Biochemist: The target is Terminal repeat-encoded protein, or possibly one domain of it: MSQFFTYTVYHTETAKVVAKNLFDASLVHLINKMIEKDIVKDINLEYYMNTRGVVIDMSRLLDDIESQGVFLFKRKLHG

The starting binder is a nanobody: QVQLVESGGGLVQPGRSLRLSCAASGYTISDEPMAWYRQAPGKQRELVASILGDNLERYADSVKGRFTISRDNGKNTVYLQMNSLKPEDTAVYYCNVVEDDYWGQGTQVTVSS

Co-folded model of the target and the binder:
Amino acid sequence: MSQFFTYTVYHTETAKVVAKNLFDASLVHLINKMIEKDIVKDINLEYYMNTRGVVIDMSRLLDDIESQGVFLFKRKLHG
Amino acid sequence: QVQLVESGGGLVQPGRSLRLSCAASGYTISDEPMAWYRQAPGKQRELVASILGDNLERYADSVKGRFTISRDNGKNTVYLQMNSLKPEDTAVYYCNVVEDDYWGQGTQVTVSS
Repeated sequence: MSQFFTYTVYHTETAKVVAKNLFDASLVHLINKMIEKDIVKDINLEYYMNTRGVVIDMSRLLDDIESQGVFLFKRKLHG
Repeated sequence: QVQLVESGGGLVQPGRSLRLSCAASGYTISDEPMAWYRQAPGKQRELVASILGDNLERYADSVKGRFTISRDNGKNTVYLQMNSLKPEDTAVYYCNVVEDDYWGQGTQVTVSS
């Protein structure tokens, strides 16, 4: 049985779920949308990606976003 | 079956304290985002306090400095310590598992002279 991770995203002030049980690619897509809409500020995804456009430093990316105090990301192991 | 059971409510005089408990069964609340809500008669249910992660507690402005949310993972229980109670705090208080939207049945708090 293979293990895998998912992410759930919370809005800290309202204690609401923004998105639930996301795989890595879906989470990156959501983050990119948030950046495009200026909901997440001062983040350039390229700094966390390899040359193929894959995020390789997810932990750092999420820590940097969380430091802004608006969102919390919870990773869950399955399997 | 997931159950959340709130307790610790009651009738108290203004200025007194109460500690509410929310015991979870069928669900492990360690590291889970948890919240307390309250609903007074004729009003909408409102967020009172949340604990979303280690050292990430949030409070409604009306209760800041008076209420404290905490948890005891060994007892699978979340608490709301309510100090300096006011008549405006009168409500049914509900415990909530944020991610899966589980709710308890509530516990009545009445603050009255």

Where does it sit?

Structural biologist: Mostly against the target's strands, around Thr8, Tyr10, Ala15 and Leu72, and the loop from Thr12 to Thr14. Target Lys20, Lys74 and Lys76 add positive charge. Numbering runs sequentially along each chain, without an antibody scheme. Every structure and outcome here is a computational prediction, not a measurement.

Biochemist: What happens with L52Y, L56I, E99N and D100N together?

Structural biologist: Binder Leu52 rests on target Thr12 and Ala15, and Leu56 on target Leu72. Binder Glu99 hydrogen-bonds to target Thr8 and Tyr10 and pairs with Lys76, while binder Asp100 pairs with target Lys20. The variant ranks worse than the start and cannot be placed reliably. Losing the salt bridges may contribute, but no edit is isolated.

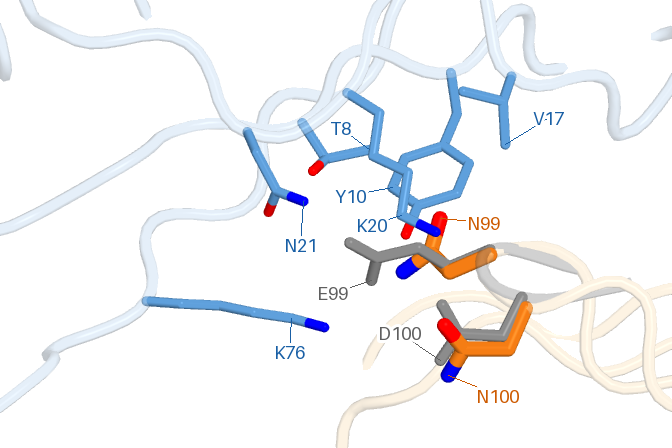
E99N and D100N overlaid on the earlier pose near target Lys20 and Lys76, with old side chains gray, new ones orange and target residues blue. Only one of the repeated predictions is pictured each time, with dashes for its possible hydrogen bonds; the description keeps to bonds found in a majority of the models.

Biochemist: And L52Q with E99P?

Structural biologist: These replace the leucine against target Thr12 and Ala15 and the glutamate reaching Thr8, Tyr10 and Lys76. The pair is predicted to be deleterious, so the start remains the current lead. No dependable pose emerges. Glutamine may be too polar, or proline may cost hydrogen bonds.

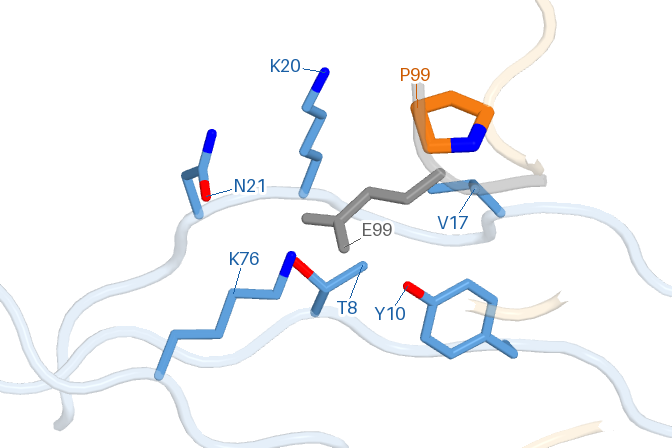
E99P overlaid on the earlier pose, near target Thr8, Tyr10 and Lys76.

Biochemist: What about D31N with L52I?

Structural biologist: Binder Asp31 has a backbone hydrogen bond to target Lys74, and Leu52 covers target Thr12 and Ala15. Predicted affinity falls. The binder's placement becomes uncertain, so contacts cannot explain the cost of these conservative edits.

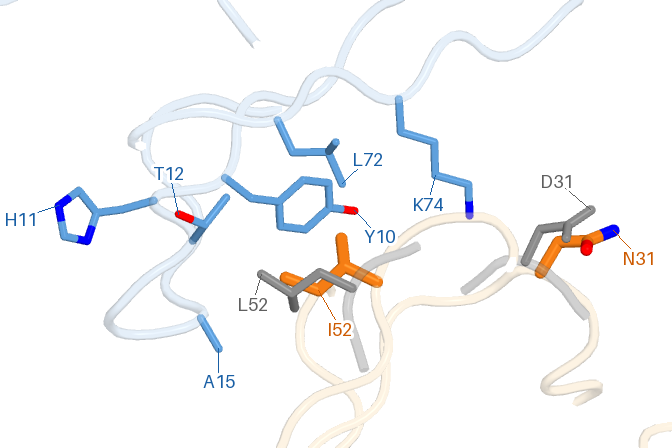
L52I and D31N with target Thr12, Ala15 and Lys74.

Biochemist: How does L52Y fare alone?

Structural biologist: It replaces that same CDR2 leucine over target Thr12 and Ala15. This variant ranks far better and becomes the current lead. Binder Tyr52 lies against target Tyr10, Thr12 and Leu72 and hydrogen-bonds to the Thr12 backbone. Elsewhere, binder Val98 gains target Ala15, while binder Glu32 and Leu56 let go of target Lys76 and Leu72, respectively. The ring probably spans this patch more fully, with its hydroxyl as a polar anchor. The first variant's setback therefore seems to involve its other edits.

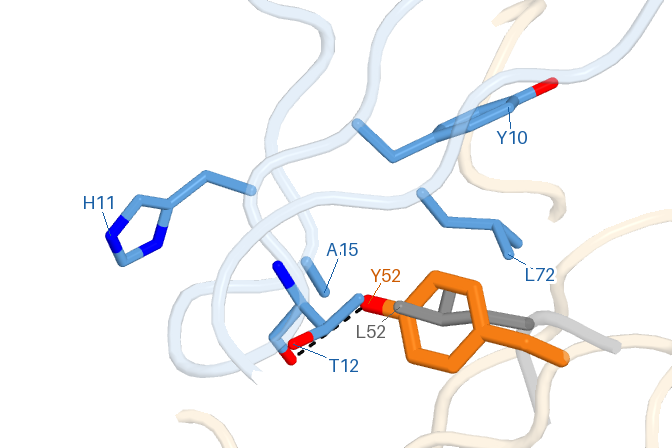
L52Y among target Tyr10, Thr12, Ala15 and Leu72.

Biochemist: What does D100Y do?

Structural biologist: Binder Asp100, in CDR3, forms a salt bridge with target Lys20. The edit is predicted to be neutral and is not kept. Tyrosine only grazes target Lys20 and Lys76, but binder Glu99 gains packing and a backbone hydrogen bond with that Lys20, perhaps offsetting the lost charge pair.

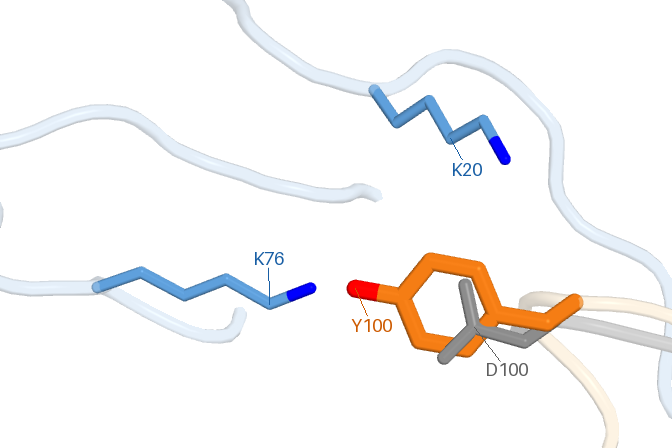
D100Y beside target Lys20 and Lys76.

Biochemist: And D31L with E32F?

Structural biologist: In the current lead, both CDR1 residues engage target Lys74, Asp31 through a backbone hydrogen bond and Glu32 through a salt bridge. Predicted affinity falls sharply, leaving no trustworthy pose. Hydrophobic side chains plausibly suit this lysine-rich area less than acids do.

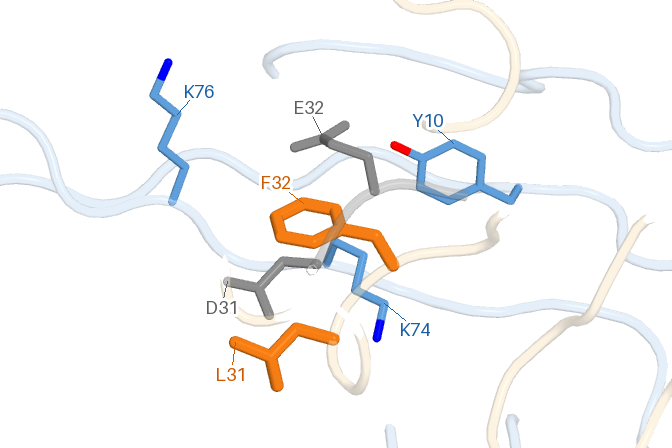
D31L and E32F near target Tyr10, Lys74 and Lys76.

Biochemist: What comes of P33A with V98P?

Structural biologist: Binder Pro33 and Val98 both touch target Tyr10, and the valine also meets Ala15. The variant ranks better, and both edits carry forward. Binder Ala33 keeps target Tyr10, while Pro98 retains only target Ala15. Binder Glu99 gains a backbone hydrogen bond to target Lys20 and trades packing on Tyr10 for Lys76; binder Glu32 loses its salt bridge. Proline may hold CDR3 in a useful shape, though either edit could be responsible.

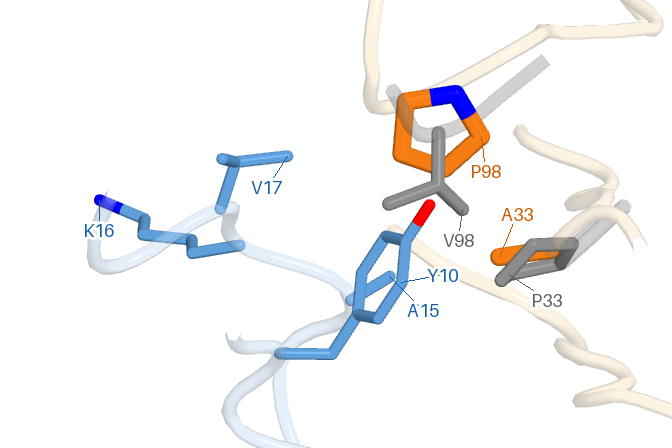
P33A and V98P with target Tyr10, Ala15 and Val17.

Biochemist: How about A33V, P98D, E99D and D100H?

Structural biologist: Binder Ala33 and Pro98 contact target Tyr10 and Ala15, respectively, while the binder's Glu99 and Asp100 pair with target Lys76 and Lys20. This set ranks far worse than the current lead, and its position on the target is unresolved. A charge beside nonpolar target Ala15, or a shorter reach from binder position 99, could be costly.

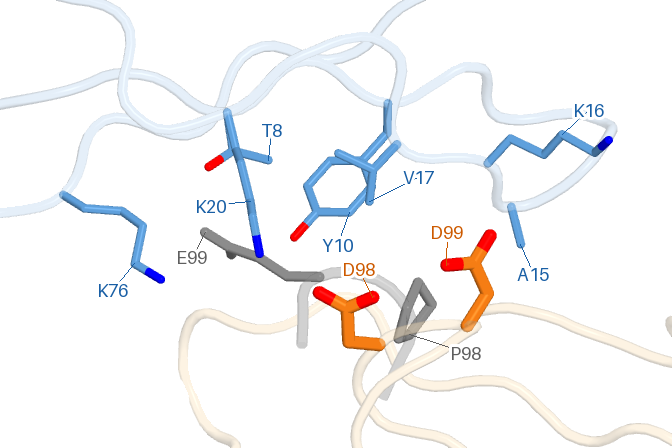
P98D and E99D overlaid on the earlier pose, near target Tyr10, Ala15 and Lys76.

Biochemist: What happens with R58K and E99K?

Structural biologist: Binder Arg58, in CDR2, hydrogen-bonds to target Thr12 and the Gly69 backbone and forms a salt bridge with Glu13. Binder Glu99 engages target Thr8, Tyr10, Lys20 and Lys76. The pair is predicted to be strongly deleterious, with no reliable pose. Lysine may be unable to reproduce arginine's hydrogen bonds, and the charge reversal near target Lys76 may add repulsion.

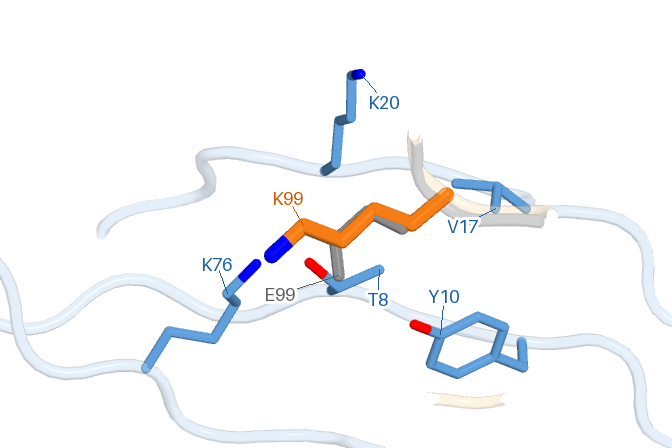
E99K overlaid on the earlier pose, near target Thr8, Lys20 and Lys76.

Biochemist: And G53S, D54P, R58K and E99K?

Structural biologist: Binder Gly53 and Asp54, in CDR2, have no consistent target contact; Arg58 and Glu99 have those just described. Predicted affinity rises, making this the current lead. Binder Ser53 just brushes target Lys74, and Pro54 has no steady partner. Binder Lys58 keeps contact with target Thr12 and the Glu13 salt bridge. Binder Lys99 rests on target Thr8, keeps the backbone bond to Lys20 and hydrogen-bonds to Asn21, despite the like charge of Lys76 nearby. Binder Tyr52 gains a backbone hydrogen bond to target Lys74, and Leu56 regains target Leu72.

Only G53S and D54P separate this from the previous variant, so together they account for that difference. They may steady CDR2 enough to accommodate the lysines, whose own value is unknown.

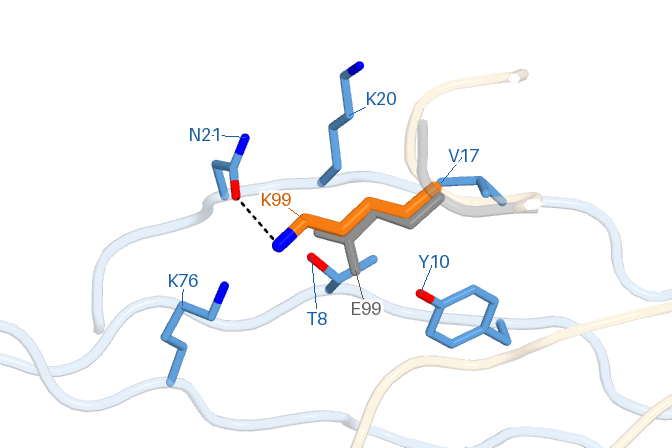
E99K with target Thr8, Lys20, Asn21 and Lys76.

Biochemist: What about Y52R with K99W?

Structural biologist: Binder Tyr52 now covers target Tyr10, Thr12 and Leu72, with hydrogen bonds to Thr12, Ala15 and Lys74. Binder Lys99 meets target Thr8, Lys20 and Asn21. The variant ranks far worse and has no convincing placement. Arginine may fit the largely nonpolar patch poorly, or tryptophan may be too bulky.

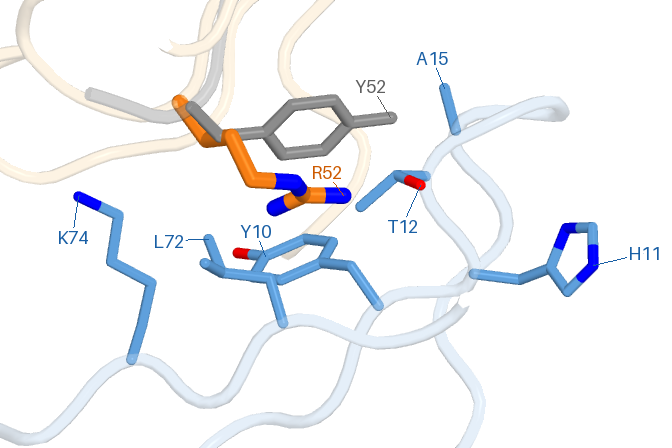
Y52R overlaid on the earlier pose, among target Tyr10, Thr12 and Leu72.

Biochemist: How does D31R fare?

Structural biologist: Binder Asp31 still has its backbone hydrogen bond to target Lys74. The edit is predicted to be deleterious. Arginine preserves that bond, so the contacts do not explain the drop, though putting a positive charge near a lysine is a plausible cause.

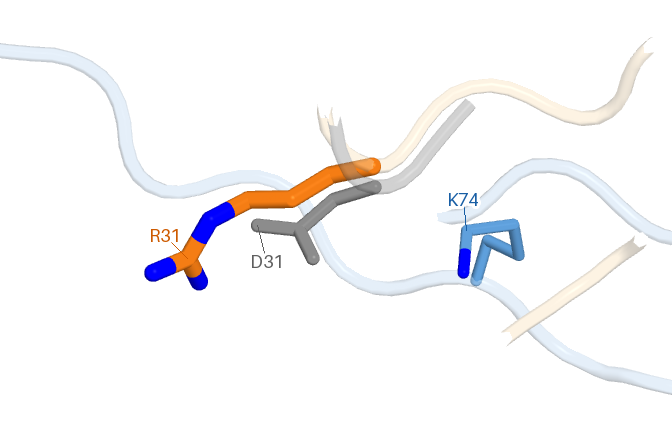
D31R beside target Lys74.

Biochemist: And S50G?

Structural biologist: Binder Ser50, in CDR2, lightly touches target Thr12 and Ala15. With glycine, predicted affinity falls. Position 50 now lacks a steady contact, binder Tyr52 settles onto target Ala15, and binder Lys58 loses its packing against target Glu13. Serine may support its neighbors in a way that flexible glycine cannot.

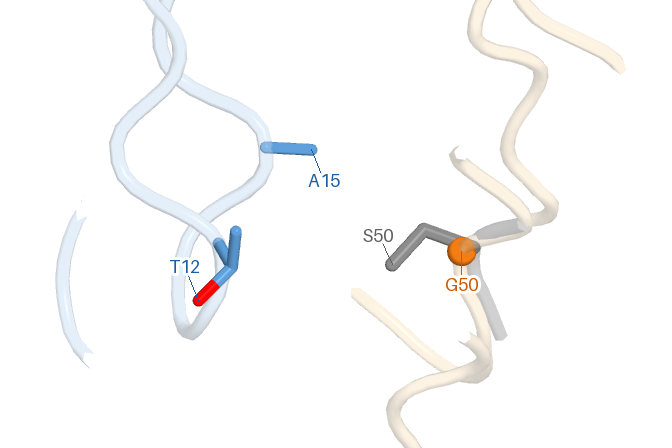
S50G near target Thr12 and Ala15.

Biochemist: What does Y52L do?

Structural biologist: It removes the ring lying against target Tyr10, Thr12 and Leu72. The variant ranks about the same, and the current lead keeps tyrosine. Leucine contacts target Thr12 and Ala15 and retains the backbone bond to Lys74. Binder Leu56 picks up target Thr12, while binder Lys58 loses packing against target Glu13. Tyrosine's earlier advantage appears to depend on context, perhaps because the edited loops now position either residue well.

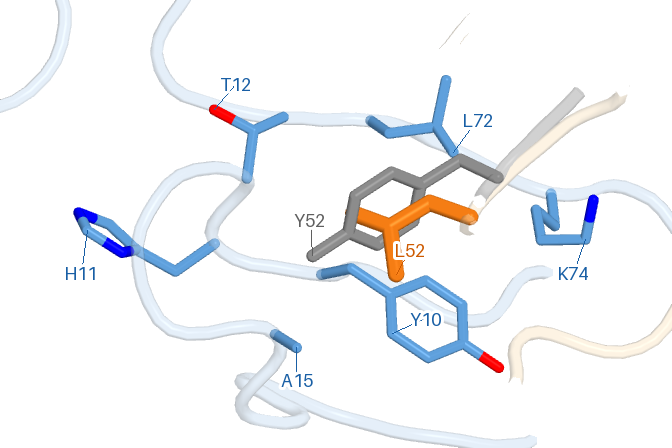
Y52L with target Tyr10, Thr12, Ala15 and Lys74.

Biochemist: What about S50I?

Structural biologist: This again replaces the serine skimming target Thr12 and Ala15. It ranks worse than the current lead. Isoleucine presses against target Ala15, and binder Tyr52 gains a hydrogen bond to the target's His11 backbone. However, framework Leu47 loses target Ala15, and binder Asp31 loses its bond to target Lys74. The added bulk probably shifts the surrounding interface.

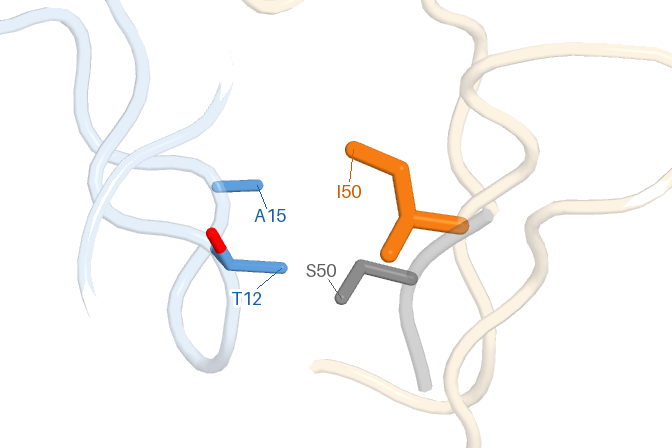
S50I near target Thr12 and Ala15.

Biochemist: And A33M, S50A, K58L and D100Y?

Structural biologist: Binder Ala33 touches target Tyr10, and Ser50 borders target Thr12 and Ala15. Binder Lys58 and Asp100 pair with target Glu13 and Lys20. Predicted affinity falls steeply, and no pose is dependable. Since D100Y alone is neutral in an earlier background, the lost Glu13 pairing or crowding by methionine seems a likelier cause, though neither is isolated.

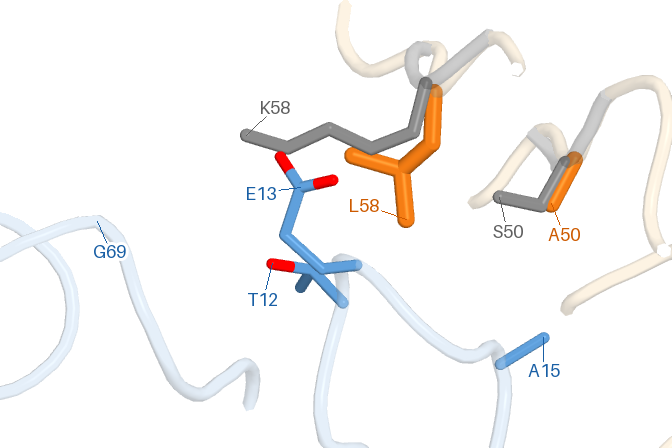
K58L and S50A overlaid on the earlier pose, near target Thr12, Glu13 and Ala15.

Biochemist: Which design comes out best overall?

Structural biologist: The one carrying P33A, L52Y, G53S, D54P, R58K, V98P and E99K: QVQLVESGGGLVQPGRSLRLSCAASGYTISDEAMAWYRQAPGKQRELVASIYSPNLEKYADSVKGRFTISRDNGKNTVYLQMNSLKPEDTAVYYCNVPKDDYWGQGTQVTVSS

It ranks far better than the start, and its interface is predicted with confidence.

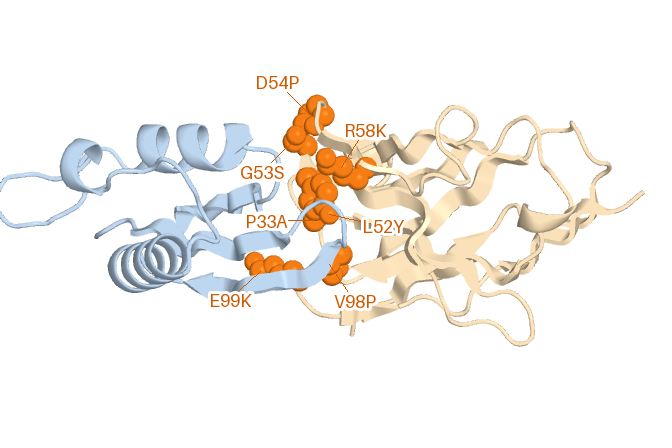
The whole final complex, with the target pale blue, the binder pale orange and side chains that differ from the start as orange spheres.

Biochemist: So what does this target want from a binder?

Structural biologist: The predictions favor a largely nonpolar center with polar contacts around it. At binder position 52, tyrosine covers target Tyr10, Thr12 and Leu72, although leucine does about as well in the final background. Binder Ala33 rests on target Tyr10, Leu47 on target Thr14 and Ala15, and Leu56 on target Leu72. Around these, the favored binder has a positive residue at 58 facing target Glu13, aspartate rather than arginine at 31 near target Lys74, and a long polar side chain at 99: glutamate, or lysine alongside the edited CDR2. Binder Asp100 pairs with target Lys20 but looks replaceable.

Loop shape seems to matter too, with the binder's Ser53 and Pro54 favored as a pair, as are Ala33 and Pro98. The predictions argue against glycine or isoleucine in place of Ser50, against making positions 31 and 32 both hydrophobic, and against introducing lysines at 58 and 99 together without the edits at 53 and 54.